The target is a DUF6262 family protein from Actinomycetes, possibly a single domain of it. Its sequence is: MTTTPTATRTAAALNARRSGIEKMLDRIREALRQMRRERAKITVAAVARRADVSRTFLYQNPTARQLVEDAATATSGQRVRDQAE

The site is mostly helical, and the binder is an antibody Fv with these starting sequences: VH: DVQLQESGPSLVKPSQTLSLTCSVTGDSELIEFGSWIRKFPGNRLEYMGYVLDDGDPGYNPSLKSRISITRDTSKNQYYLDLNSVTTEDTATYYCANRSLVYWGQGTLVTVSA VL: DIVLTQSPATLSVTPGNSVSLSCRASQSINTFLHWYQQKSHESPRLLIKAASKLQSGIPSRFSGSGSGTDFTLSINSVETEDFGMYFCQQSISLLYTFGGGTKLEIK

A model of the two together, with the target as the first chain:
């Protein structure tokens, strides 16, 4: 039976928060894949609803911001070119 | 596709308020928050601030007491107000989208007596 | 405030030669560093996103590298259309900042 030192409990709490962030980012990635298949417009509001994440997370997390912008830009431009082919 | 266009005066007198409008056409939902950037003589760029889709702004600390950025969702516009201008505010002003991929053409504003 | 320091301030080059432009951040910004070109009388144009991702429509002679605090934009075999201003910009914070710019000029 091992005790949990204060430093170990702090590390476990940080790892749990990081795992929660990773799960939110994964939900965002899946939502973006679904929206691309549907040819849906990519907006922060739509992604927040689909991925069950807050708008605040989508604005404040730089990785989340980048994912949404990459998808929104690609869908707008590539969809037009793909249709022309 | 989204297009942004700045409009407003090209000449403003010292101590007045500089007021500019950014009009967004096309896929306006791609402008989740609006940004204002300016380029000084000598080719220095300054990010001035943003306004989020819910109206919440963020400002460059160097401008915080003089700047207001707002939006009108029904008109697909957002606005820059810069109070108490001096000749040091002479610059080309741009509006842009969240990731700074879509930029307006820029509008030169000269502050001169 | 996250300060981005670009060097050199001016870079003179003969077309056909290769160059590298430096951007250093005052604190780690991971890979949230972007490169822009601005030619006379034009708006800035995004070249490289997230330190190294070449944007659609940008010639492959442009490339980017780095992470943390030290970033490089490379142009292999500079062409006459490449002359102009180059800026780096960080996006780790919603209050973006730009570097002071590097002017790329002929000769």

Numbering is sequential along each chain. Binder residues are marked VH or VL, and unmarked residues belong to the target. The site combines nonpolar surface, including Val44, Tyr59 and Pro62, with charged residues such as Lys41, Arg55, Arg65, Glu69 and Asp70. Every structure and effect on binding described here is computed, not measured. Each mutant is built on and compared with the best design so far, called the template.

## Mutant 1

With VH D53A + VH S99T + VL S56T, predicted binding suffers. In the template, VH Asp53 forms a salt bridge with Arg55 and a hydrogen bond to Tyr59, while VH Ser99 hydrogen-bonds to Glu69. Alanine can make neither of the aspartate's bonds, a plausible cause, but the mutant cannot be placed reliably on the target.

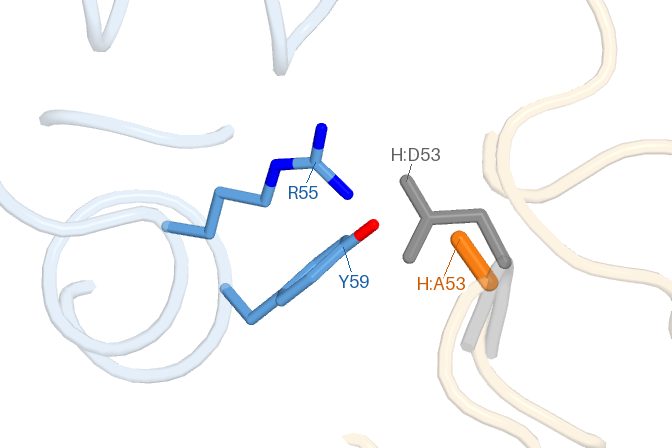
VH D53A beside Arg55 and Tyr59, with the old side chain gray, the new one orange and target residues blue. Throughout, dashed lines are the polar contacts of just the one model drawn; the text counts only contacts that most of the models share.

## Mutant 2

Given VH F33L + VL F32L + VL S91G, modelled binding drops. VH Phe33 originally rests against Tyr59, and VL Phe32 against Pro62 and Thr63. Leucines may cover these surfaces less well, although no dependable structure emerges to confirm this.

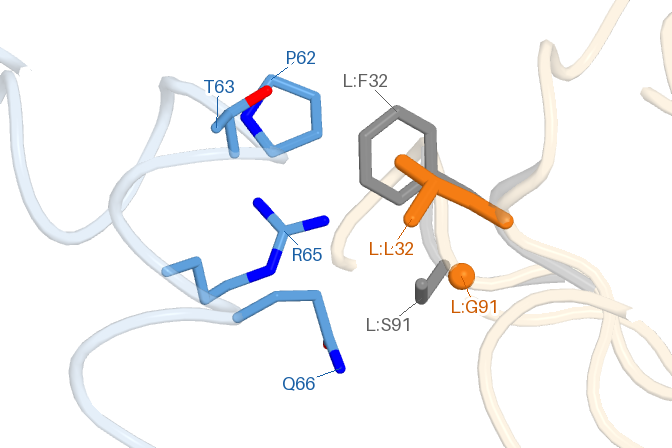
VL F32L + VL S91G near Pro62, Thr63, Arg65 and Gln66.

## Mutant 3

The VH D53E + VH S99H + VL K53Y mutant is predicted to be far less able to bind. Its placement is uncertain. Glutamate keeps the charge facing Arg55 but may overreach, histidine adds bulk beside Glu69, and tyrosine removes a positive charge near Asp70.

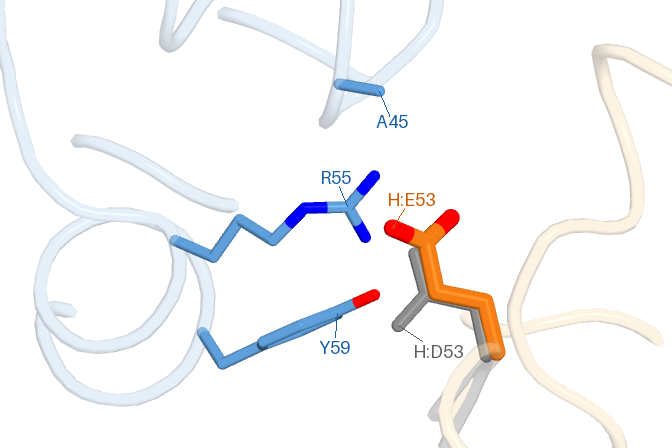
VH D53E, laid onto the template's pose, with Ala45, Arg55 and Tyr59.

## Mutant 4

VH L52F + VL F32L + VL S91D is expected to leave the Fv binding far less tightly. The original residues meet Tyr59, the Pro62 and Thr63 patch, and Arg65, respectively. Aspartate might seem to suit Arg65, but VL Ser91 bonds to it through the backbone. Without a trustworthy model of the complex, the cause remains open.

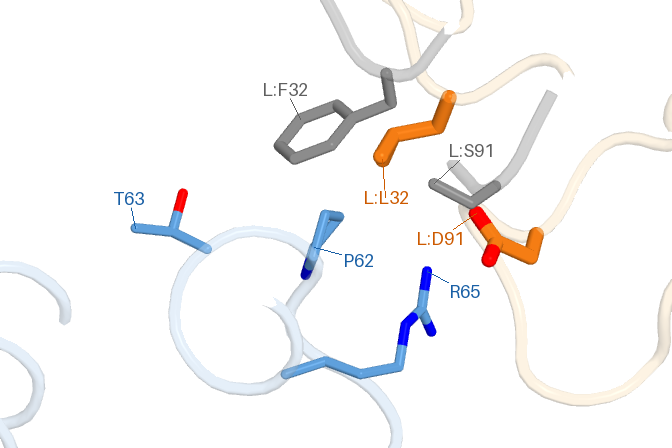
VL F32L + VL S91D near Pro62, Thr63 and Arg65.

## Mutant 5

With VH E29T + VH R98K + VL S93W, computed binding suffers badly. In the template, VH Glu29 lies against Lys41, and VH Arg98 bonds to both Glu69 and the backbone of Arg65. Lysine may not span both partners, and tryptophan may crowd Arg65, but the new contacts cannot be established.

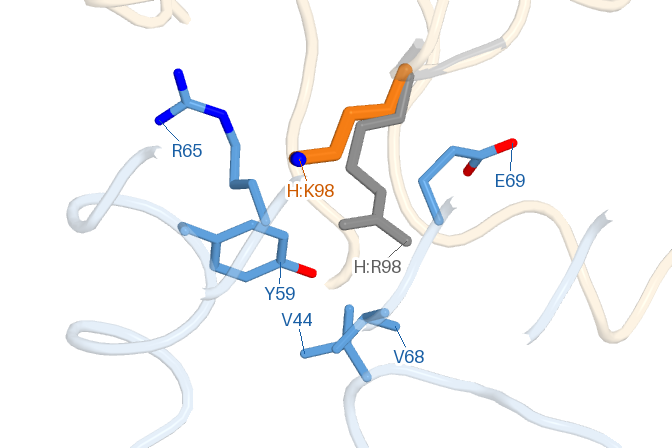
VH R98K, laid onto the template's pose, with Val44, Tyr59, Arg65, Val68 and Glu69.

## Mutant 6

Given VH L30I + VH R98F, predicted binding stays about level. Phenylalanine trades the arginine's polar bonds for packing against Tyr59 and Arg65, while VH Ile30 makes no lasting contact. Elsewhere, hydrogen bonds to Val44 and Glu69 and a contact with Gln66 disappear, so the new packing may be offsetting several losses.

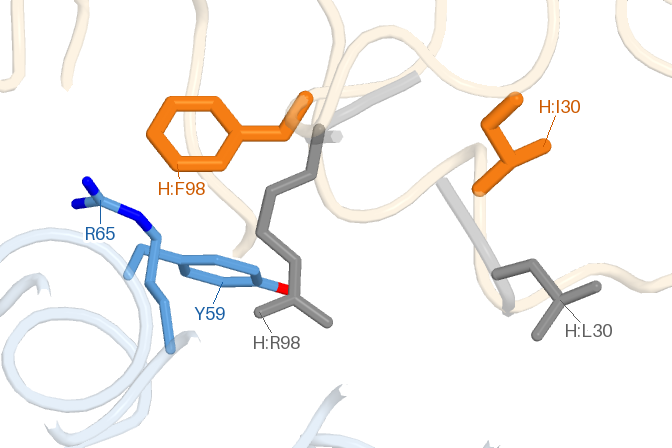
VH R98F + VH L30I with Tyr59 and Arg65, the template laid onto the new pose.

## Mutant 7

The VH L52Y + VH D53W + VL F32Y mutant is modelled as far less able to bind. No convincing arrangement with the target is found. Tryptophan removes the charge paired with Arg55, and two adjacent new rings may crowd Tyr59.

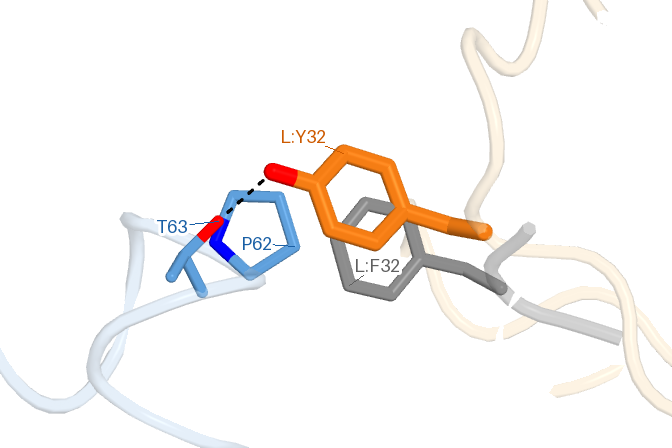
VL F32Y beside Pro62 and Thr63.

## Mutant 8

VH D27L + VH F33L is expected to leave the Fv binding about as tightly. VH Leu27 gives up the salt bridge to Lys41 and settles against Ser76. VH Leu33 loses touch with Tyr59, and VH Arg98 loses its bond to Arg65. The contacts do not explain why these losses cost so little.

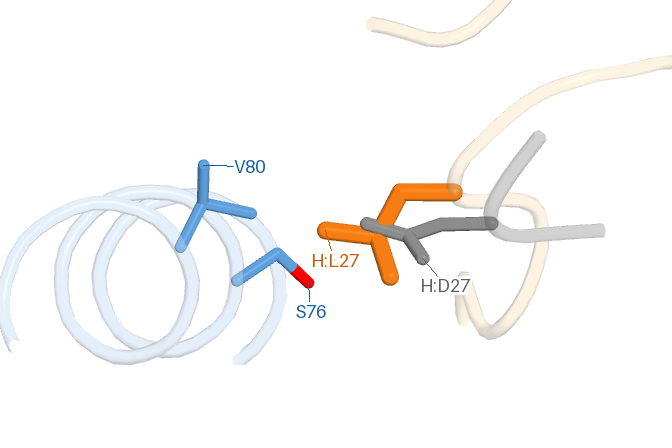
VH D27L with Ser76 and Val80, the template laid onto the new pose.

## Mutant 9

With VH S99L + VL F32Y + VL L94W, predicted binding suffers. VH Leu99 touches Glu69 without serine's hydrogen bond, VL Tyr32 exchanges Thr63 for Gln66, and VL Trp94 exchanges Arg65 for Gln60. The Fv shifts, perhaps to accommodate the bulk, gaining a hydrogen bond to Gln60 but losing others to Tyr59 and Arg65.

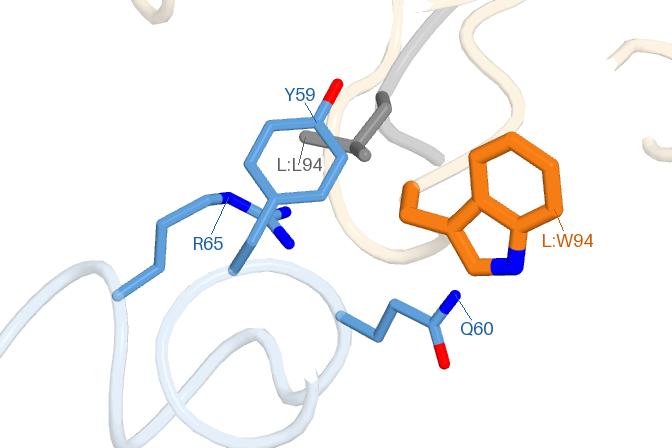
VL L94W among Tyr59, Gln60 and Arg65.

## Mutant 10

Given VH E32W + VH V101T, modelled binding rises, and this mutant becomes the template. VH Glu32 lay against Thr43 and bonded to the backbone of Val44, whereas tryptophan only grazes Thr43. VH Thr101 loses a marginal contact with Glu69. These changes do not account for the gain, and neither mutation can be credited alone.

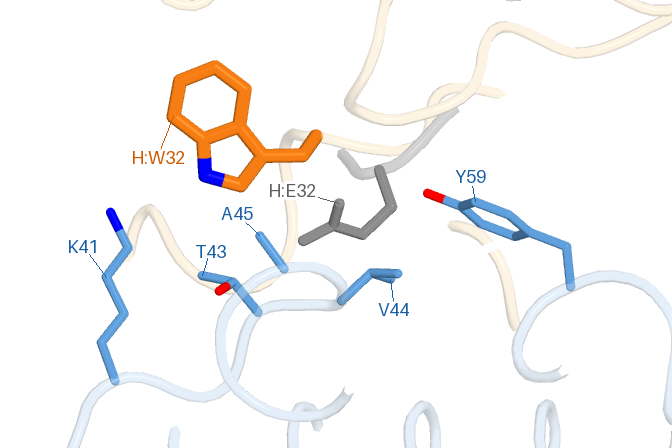
VH E32W with Lys41, Thr43, Val44, Ala45 and Tyr59.

## Mutant 11

The VH R98K + VL F32T + VL S56W mutant is predicted to be less able to bind. Lysine keeps neither of the arginine's contacts, with Arg65 and Glu69, and the smaller VL Thr32 reaches Pro62 but not Thr63. VL Lys49 also loses its salt bridge to Asp70. New contacts from VH Ile31 to Val68 and, faintly, VL Trp56 to Arg81 apparently fail to compensate.

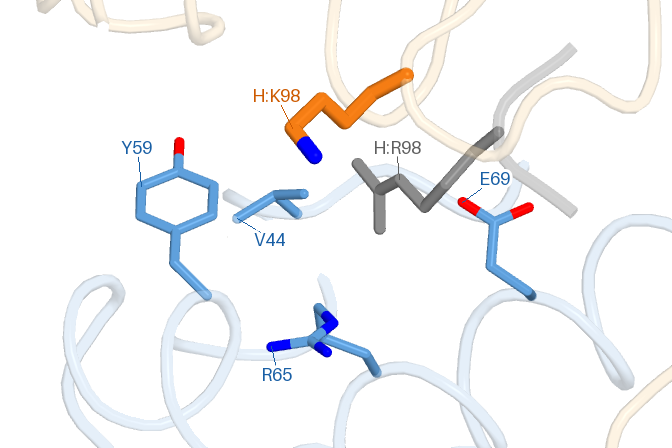
VH R98K with Val44, Tyr59, Arg65 and Glu69.

## Mutant 12

VH D54I + VH R98G + VH S99L is expected to leave the Fv binding more tightly, and all three mutations are carried forward. Salt bridges to Arg55 and Glu69 vanish, but VH Ile54 still lies against Arg55, and VH Leu99 covers Gln66 as well as Glu69. VH Trp32 now packs against Val44, Tyr59 and Arg65. A reasonable inference is that glycine, though making no steady contact itself, frees room for the indole ring.

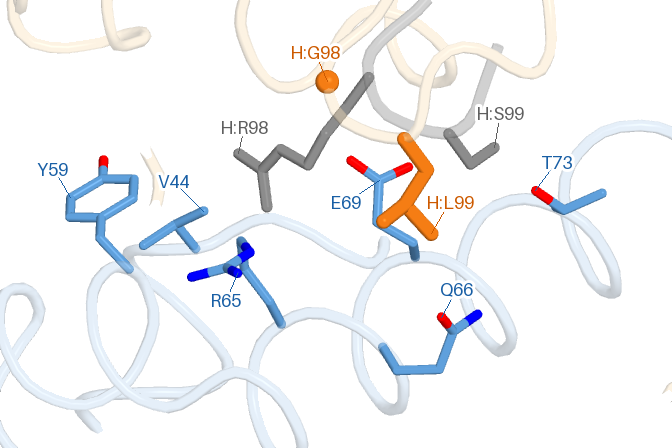
VH S99L + VH R98G with Val44, Tyr59, Arg65, Gln66, Glu69 and Thr73.

## Mutant 13

With VH G98H + VL S91V + VL L94F, computed binding suffers greatly. Yet histidine gains a hydrogen bond to Glu69, valine preserves the backbone bond to Arg65, and phenylalanine adds contact with Tyr59. Only the packing of VH Phe33 against Arg65 is lost. Crowding is possible, but the contacts hardly explain so large a decline.

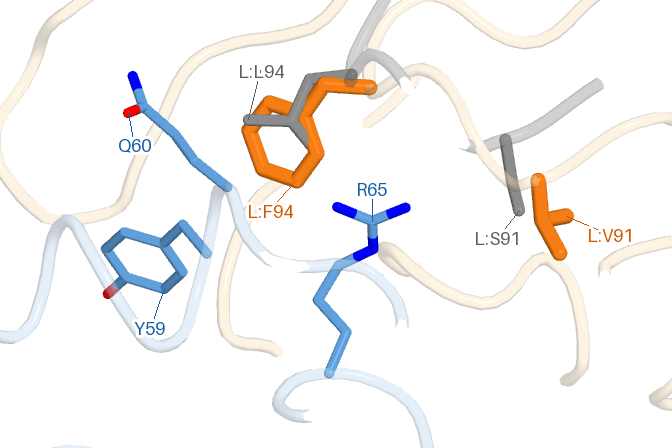
VL L94F + VL S91V beside Tyr59, Gln60 and Arg65.

## Mutant 14

Given VH L30F + VL S91I, predicted binding stays roughly level. Packing at VH position 30 moves from Thr73 and Ser76 to Glu69 and Ala72, seemingly an even trade. VL Ile91 retains the bond to Arg65, as a backbone interaction can with a different side chain.

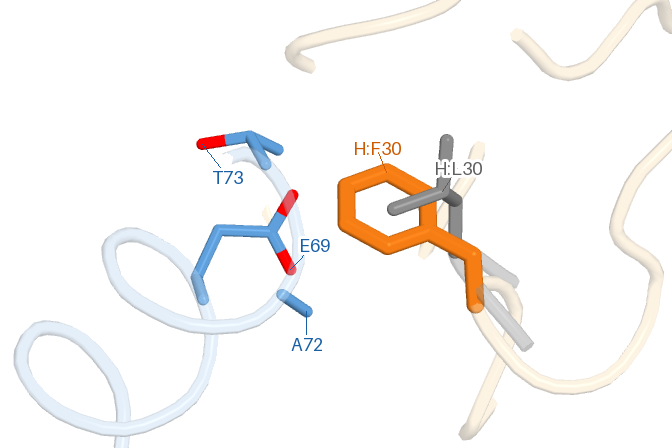
VH L30F with Glu69, Ala72 and Thr73, the template laid onto the new pose.

## Mutant 15

The VH E29S + VH F33I + VL F32H mutant is modelled as better able to bind, and becomes the template. Serine surrenders salt bridges to Lys41 and Arg79, isoleucine meets Tyr59 instead of Arg65, and histidine keeps a flat ring against Pro62 and Thr63. VH Asp1 gains a backbone hydrogen bond to Ser76. The source of the improvement cannot be isolated.

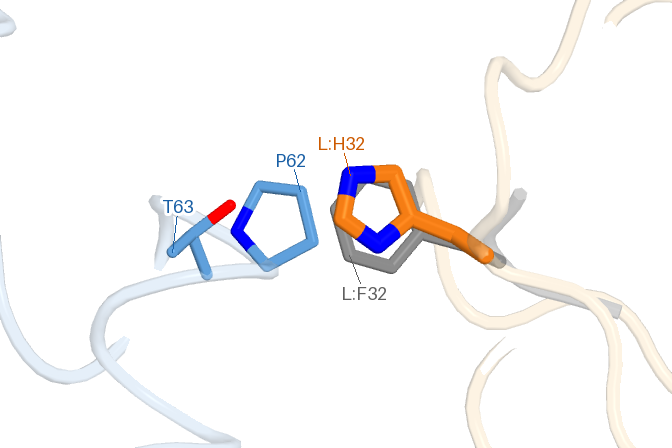
VL F32H beside Pro62 and Thr63.

## What the predictions favor

Mutant 15 is the best design overall, with predicted binding far better than at the start. It carries VH E29S + E32W + F33I + D54I + R98G + S99L + V101T and VL F32H.

Its sequences are: VH: DVQLQESGPSLVKPSQTLSLTCSVTGDSSLIWIGSWIRKFPGNRLEYMGYVLDIGDPGYNPSLKSRISITRDTSKNQYYLDLNSVTTEDTATYYCANGLLTYWGQGTLVTVSA VL: DIVLTQSPATLSVTPGNSVSLSCRASQSINTHLHWYQQKSHESPRLLIKAASKLQSGIPSRFSGSGSGTDFTLSINSVETEDFGMYFCQQSISLLYTFGGGTKLEIK

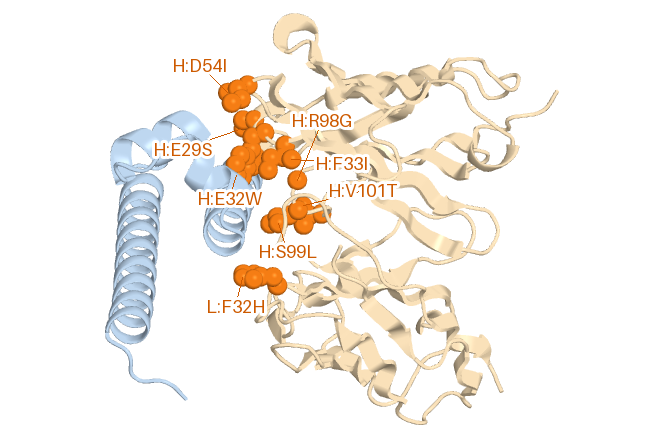
The final complex, with the target pale blue, the binder pale orange and side chains that differ from the start as orange spheres.

The predictions favor a central tryptophan at VH position 32, accompanied by glycine at VH 98 and leucine at VH 99. In the final model, this tryptophan contacts Val44, Leu58, Tyr59, Arg65 and Val68 and hydrogen-bonds to Glu69. Aliphatic side chains extend the packing: VH Ile33 and VH Leu52 on Tyr59, VH Leu30 on Ala72 and Ser76, and VL Leu94 on Arg65. Histidine or phenylalanine at VL 32 suits Pro62 and Thr63.

Complementary charges complete the interface, pairing VH Asp53 with Arg55, VH Asp27 with Lys41 and Arg79, and VL Lys49 with Asp70. Some other salt bridges appear expendable. The predictions discourage replacing VH Asp53, placing aromatic rings at VH 52 or VL 94, and putting lysine or histidine at VH 98, although each of these changes is tested only alongside others.